The target is a ferrous iron transporter FeoA-like domain-containing protein.

Target sequence: MLGSPTNIKQTKGFEMNEKTLDFIEPDTSVKILKVAGQKSSRKRILDMGLTPGTRVDVVRRAPLGDPVEFKLKGYNLSLRKREAETVLVEIVE

Starting binder: PIPEGVSEEDLLFYLQFELYELLWERAHGQPPPIGGYYEDDPEYRRLWEEARKIAKEIVKALQ

The two are predicted to dock like this:
């Protein structure tokens, strides 16, 4: 067993508390880090305004966890859970 | 029946989104590209609002 506090991701600047947008609870604000996934799906998500550096508020989650509603740039946006899973974020408050 | 612990607004949101996808598919022969995002396209807005009206009627009928 390694007793070292070495974090495998330290050398790449990657943070352990990075999460996907679908995991964020309502009434939480996040900042978009990047959008992953297939090229066409990613392009559409970015075109909707979910771009790196954008602040997003999670507004509500439907009863079965899908879809999820967000607020950004003065408008609302809704995504299926599997779409939100491709959006990496960090919690800002 | 509305599940316990689910707000009326959350149920309404779920139904509106599901109905929006169905209305879009009926009108265009394929599901909408992604989400219920409103943009400058009046067809997106029209179907989203139509879905809202239907969803409200469904929620009312469940009460």

All structures and binding effects described here are computed predictions, not measurements.

## Trial 1: P32E

P32E replaces a loop proline with glutamate in the starting binder, which cannot be placed reliably enough on the target to assign contacts. Predicted affinity is essentially unchanged. The placement stays uncertain, and the starting design remains the running best.

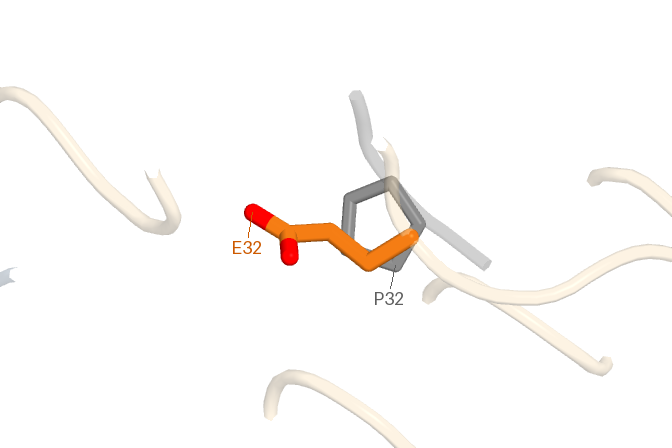
P32E, with the old side chain gray and the new one orange; target residues, blue in close-ups, are too distant to appear here. Only one of the repeated predictions is pictured each time, with dashes for its possible hydrogen bonds; the text goes by what most predictions agree on, which may be fewer bonds.

## Trial 2: D10T, F13H, F17V and I34L

D10T, F13H and F17V alter the binder's first helix and I34L a loop, all at positions without assignable contacts. The variant ranks lower and is discarded. It also lacks a reliable pose, so no contact explains the decline.

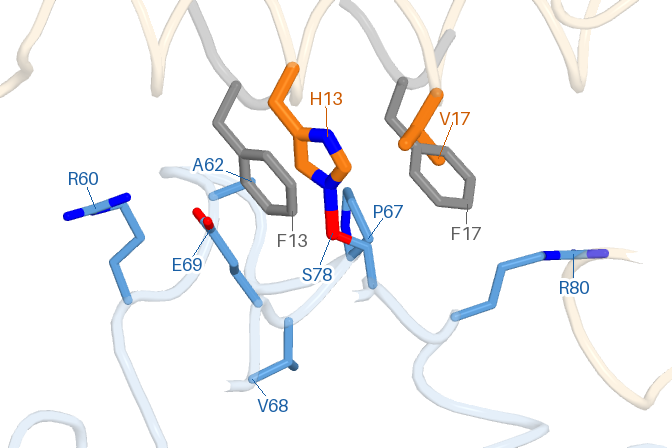
F13H and F17V, with target residues including R60, P67, S78 and R80.

## Trial 3: Y44E

In the second helix, Y44E exchanges a tyrosine with no established partner for glutamate. Predicted affinity increases, making this the running best. The binder now adopts a defined pose in which its E44 forms a salt bridge with target R44, and this charge pairing plausibly helps select one orientation.

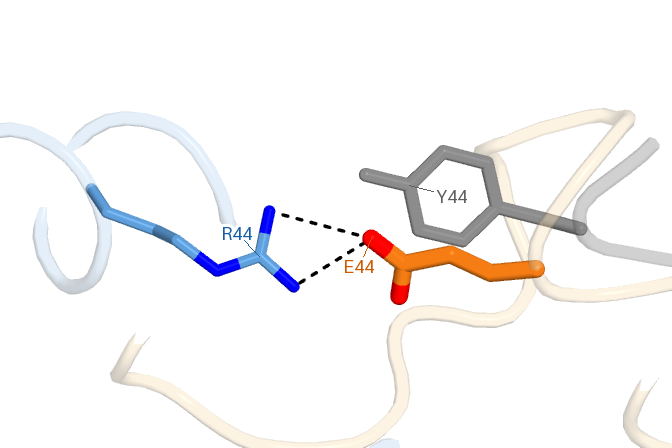
Y44E beside target R44.

## Trial 4: I34Y

I34Y enlarges a loop isoleucine that rests against target S41 and E83 and hydrogen-bonds through its backbone to target R44. The mutation is expected to hurt and is not kept. The pose becomes uncertain again, perhaps because the loop in this design cannot accommodate a ring.

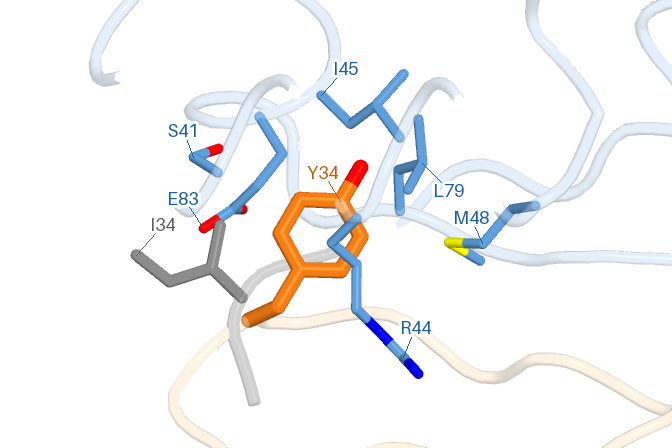
I34Y among target S41, R44, I45, M48, L79 and E83.

## Trial 5: Y14E, F17T, Y37F and E39D

Y14E and F17T remove rings from the first helix that cover, respectively, target A62 and P63 and target P67, S78 and R80. Y37F alters a strand residue whose backbone pairs with target S78, while E39D shortens a loop residue that touches target Y75 and hydrogen-bonds to target N76.

Predicted affinity decreases sharply, and the running best stands. No dependable pose remains. Replacing two packed rings with polar groups is a plausible cause, although the four effects cannot be separated.

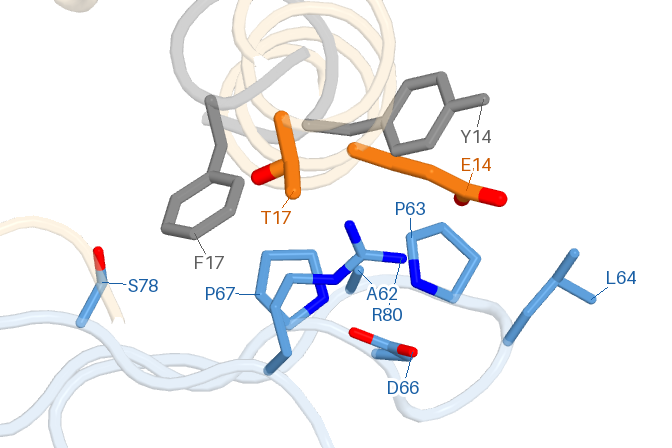
Y14E and F17T, with target residues including A62, P63, P67, S78 and R80.

## Trial 6: G36Y

G36Y adds a side chain to a strand glycine whose backbone hydrogen-bonds to target R44 and E83. The design ranks higher, and the mutation joins Y44E in the running best.

Binder Y36 takes over the backbone pairing with target S78 from binder Y37, which now lies against target L77. Binder I34 gains packing with target R44, while binder G35 loses its bond to target E83. The benefit may come from this repositioning of the strand as well as from the added ring.

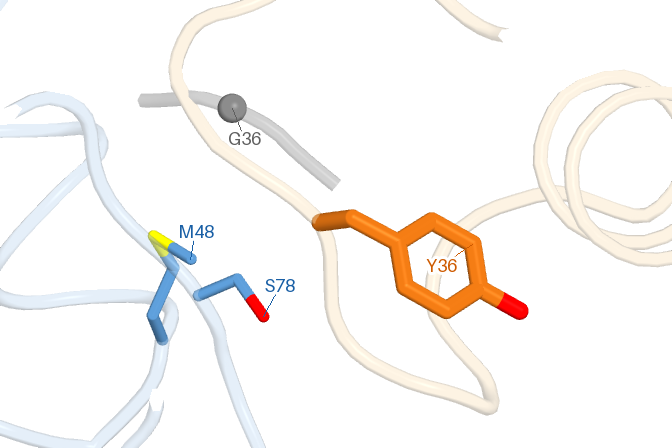
G36Y near target M48 and S78, with the old binder superimposed on the new pose.

## Trial 7: I34Y with Y36 present

I34Y now replaces an isoleucine that contacts target S41, R44 and E83 and has a backbone bond to R44. Predicted affinity decreases, so the running best is unchanged.

Binder Y34 retains those packing partners and hydrogen-bonds to target S40. Binder G35 pairs with the backbone of target R80, but binder Y36 trades its pairing with target S78 for contacts with target R44, and binder Y37 leaves target L77. The gains apparently fail to offset the losses along the strand.

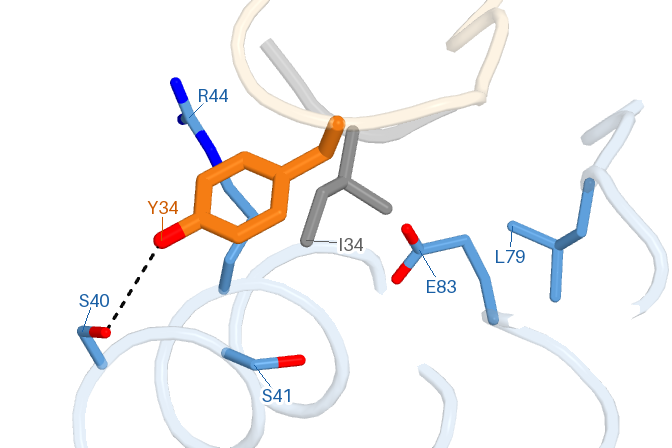
I34Y with target S40, S41, R44, L79 and E83.

## Trial 8: I34Y and D40N

I34Y, replacing the same isoleucine against target S41, R44 and E83, is combined with D40N at a loop aspartate with no persistent target contact. Together they are expected to help, and both enter the running best.

Binder Y34 again bonds to target S40, and the strand rearranges much as before. In addition, binder N40 lies against target Y75, and binder G35 regains its bond to target E83. Since only D40N distinguishes this design from that of trial 7, it accounts for the reversal in this background. A neutral amide probably sits beside the target's aromatic ring more easily than a charged, strongly hydrated carboxylate.

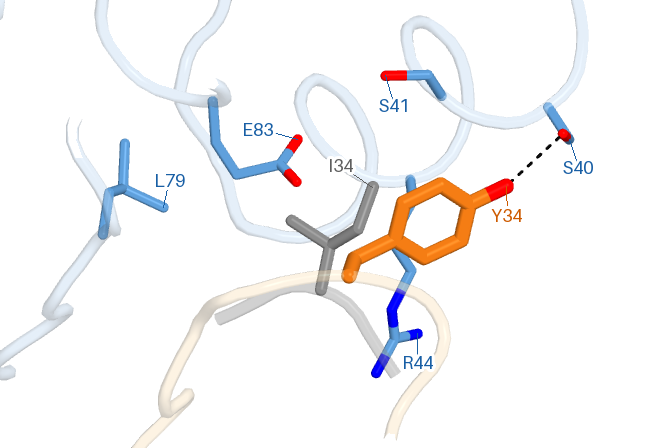
I34Y in the double mutant, with target S40, S41, R44, L79 and E83.

## Trial 9: D10S, F13L, F17I and E39H

D10S removes a carboxylate paired with target R60. F13L replaces a ring spanning target R60, A62, P67, V68, E69 and S78, and F17I another against target P67, S78 and R80. E39H changes the loop residue engaging target Y75 and N76.

The variant ranks far lower and is dropped. Its position on the target becomes uncertain. Branched side chains may substitute poorly for broad rings, but the lost charges could matter as much.

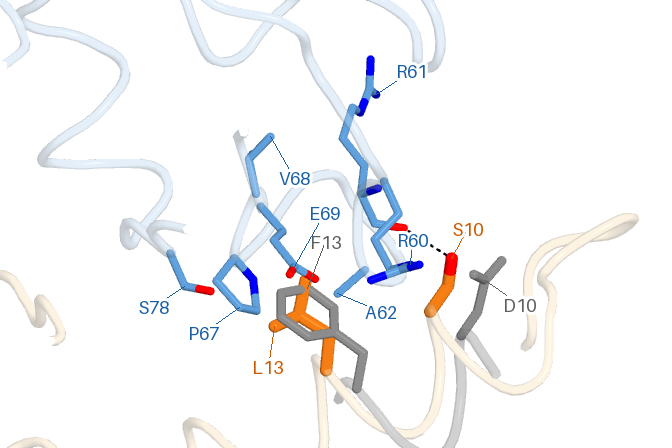
F13L and D10S, with target residues including R60, A62, P67 and E69.

## Trial 10: Y36G and Y37F

Y36G removes a tyrosine that lies against target R44 and M48 and hydrogen-bonds to the arginine. Y37F takes the hydroxyl from its neighbor, whose backbone pairs with target S78. Predicted affinity decreases, and neither mutation is retained.

Binder F37 preserves the pairing, but G36 only grazes the target, and binder D10, Y34 and Y38 each lose a contact. Reduced packing may contribute, though this trial does not isolate either mutation.

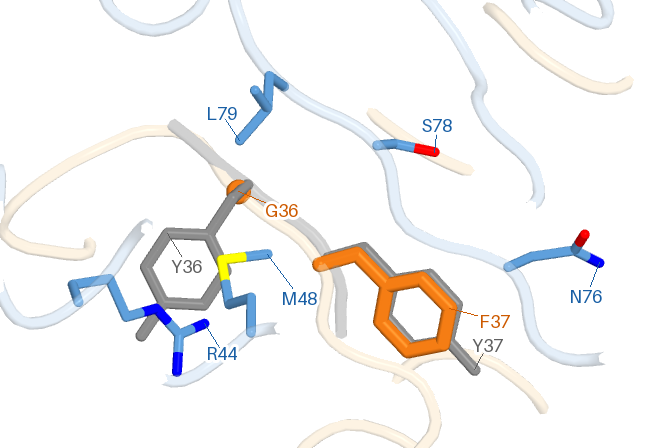
Y36G and Y37F with target R44, M48, N76, S78 and L79.

## Trial 11: G35S

G35S introduces serine at a loop glycine whose backbone hydrogen-bonds to target R80 and E83. It is expected to hurt considerably, so glycine stays. Both bonds survive and the serine adds contact with target R80, leaving the loss unexplained by contacts. The loop may need a backbone conformation or a close approach that glycine best permits.

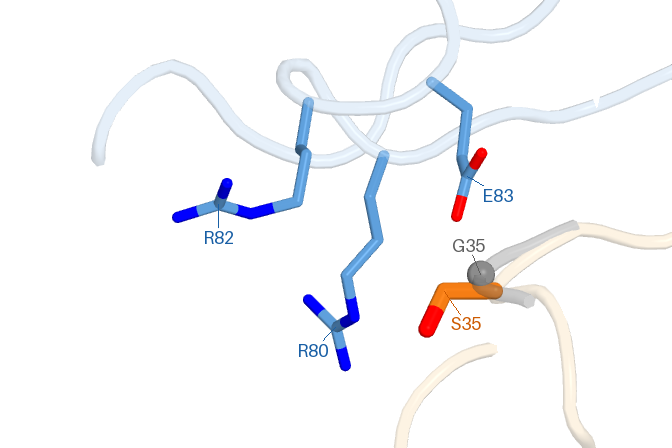
G35S beside target R80, R82 and E83.

## Trial 12: Y37F

Y37F is tested alone, at the strand position paired with the backbone of target S78. Predicted affinity decreases steeply, and the mutation is rejected. The binder can no longer be placed with confidence, which a backbone-only contact does not explain. Because this loss exceeds that in trial 10, the earlier decline cannot simply be blamed on Y36G.

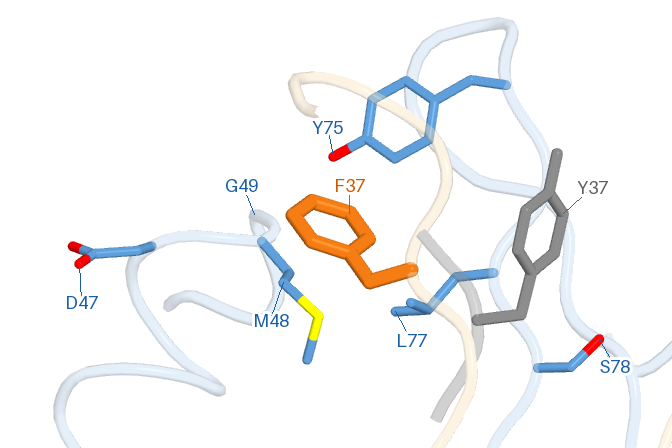
Y37F superimposed on the earlier design's pose, near target residues including M48, Y75, L77 and S78.

## Trial 13: W48Y

W48Y puts a smaller aromatic residue in the second helix, where tryptophan makes only marginal contact with target S78. The variant ranks higher and becomes the running best. The tyrosine is similarly peripheral, but binder F13 gains contact with target R61, suggesting an indirect effect on how the helices sit.

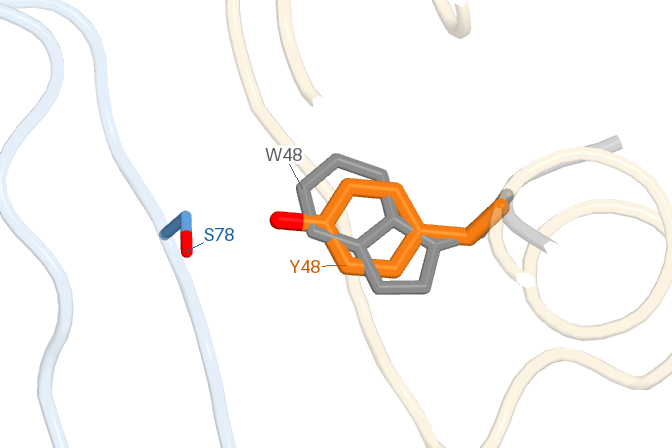
W48Y near target S78.

## Trial 14: E9K and E39W

E9K reverses a charge in the first helix that forms a salt bridge with target R60. E39W enlarges the loop residue that contacts target Y75 and hydrogen-bonds to the backbone of target N76. A large decrease in predicted affinity follows, and both are discarded.

Binder K9 scarcely reaches target R60, and binder W39 retains only target Y75. Backbone pairing with target S78 and R80 also disappears. Charge repulsion and displacement of the strand by the bulky indole are both plausible causes.

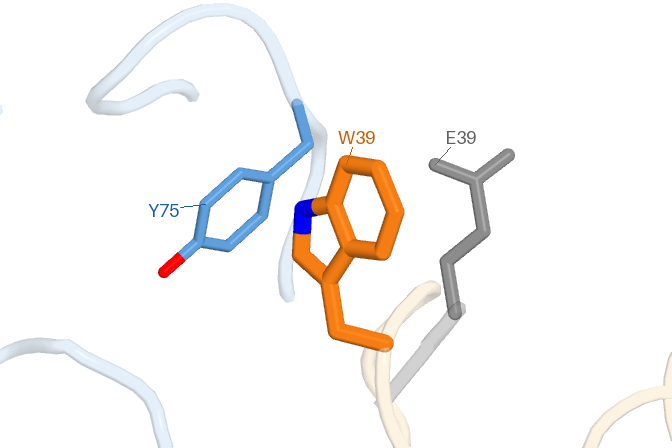
E39W beside target Y75, with the old binder superimposed on the new pose.

## Trial 15: G35E

G35E places glutamate at the loop glycine bonded to target R80 and E83. The design ranks far below the running best and is set aside.

Both bonds persist, and the glutamate rests against target R80. Binder Y36 even gains contact with target L79, and binder E44 recovers a salt bridge with target R44. As with serine, the contacts do not explain the loss, which strengthens the inference that the loop's geometry favors glycine.

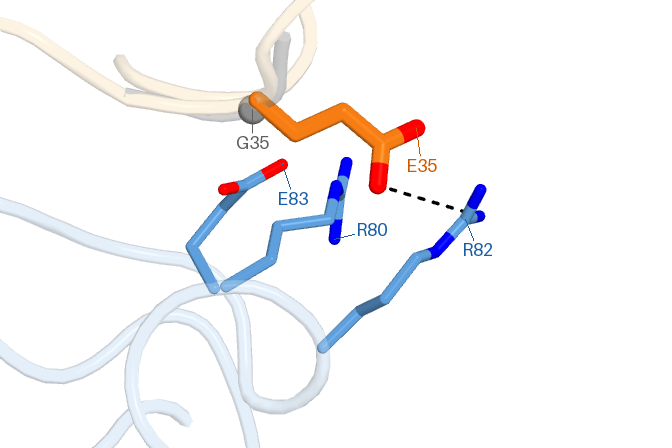
G35E beside target R80, R82 and E83.

## Trial 16: L11F, Y37F, Y38F and N40P

L11F enlarges a leucine in the first helix that brushes target P63. Y37F and Y38F remove hydroxyls from strand residues, the former paired with target S78 and the latter nestled against target M48, Y75 and L77. N40P alters the loop residue touching target Y75. Predicted affinity increases, and all four are carried forward.

Each position keeps its partners, so the contacts offer no clear explanation. Binder F38 may better suit its largely nonpolar surroundings, and P40 may stiffen the loop, but no mutation can be credited individually. Y37F, strongly unfavorable alone in trial 12, is at least tolerated here.

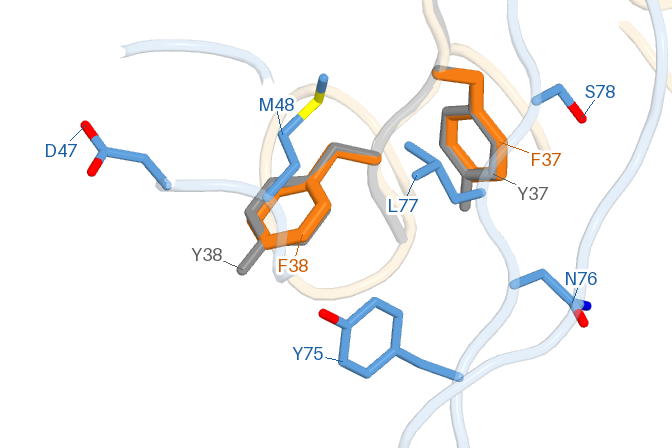
Y38F and Y37F with target D47, M48, Y75, N76, L77 and S78.

## The resulting design and the target's preferences

The overall best design ranks far higher than the start and differs from it by L11F, I34Y, G36Y, Y37F, Y38F, D40P, Y44E and W48Y.

Final binder: PIPEGVSEEDFLFYLQFELYELLWERAHGQPPPYGYFFEPDPEERRLYEEARKIAKEIVKALQ

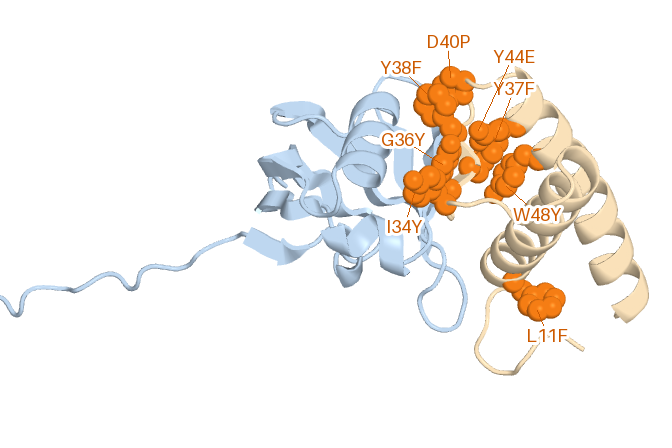
The final complex, with the target pale blue, the binder pale orange and side chains that differ from the start as orange spheres.

The predictions favor a binder that engages this target through a helix and an extended segment. On the helix, aromatic F13, Y14 and F17 cover the target surface around A62, P67 and S78. Acidic residues meet the flanking arginines, with binder D10 pairing with target R60 and binder E18 and E21 with target R80. Every variant that replaces any of these three rings ranks lower, although always alongside other mutations.

In the extended segment, the backbones of binder residues 35, 37 and 39 pair with target R80, S78 and N76, respectively. The favored binder residues are glycine at 35, tyrosine at 36 against target R44 and M48, an aromatic at 38 against target M48, Y75 and L77, glutamate at 39, and an uncharged residue at 40 beside target Y75. Glutamate at binder position 44 and tyrosine at 48 are also expected to help when introduced, though neither is a steady contact in the final complex.

The predictions argue against adding a side chain at binder position 35 and, on the weaker evidence of combined mutations, against replacing binder E39 or the acids facing target R60. I34Y and Y37F rank lower alone yet appear in higher-ranking combinations, so each is best judged together with its neighbors.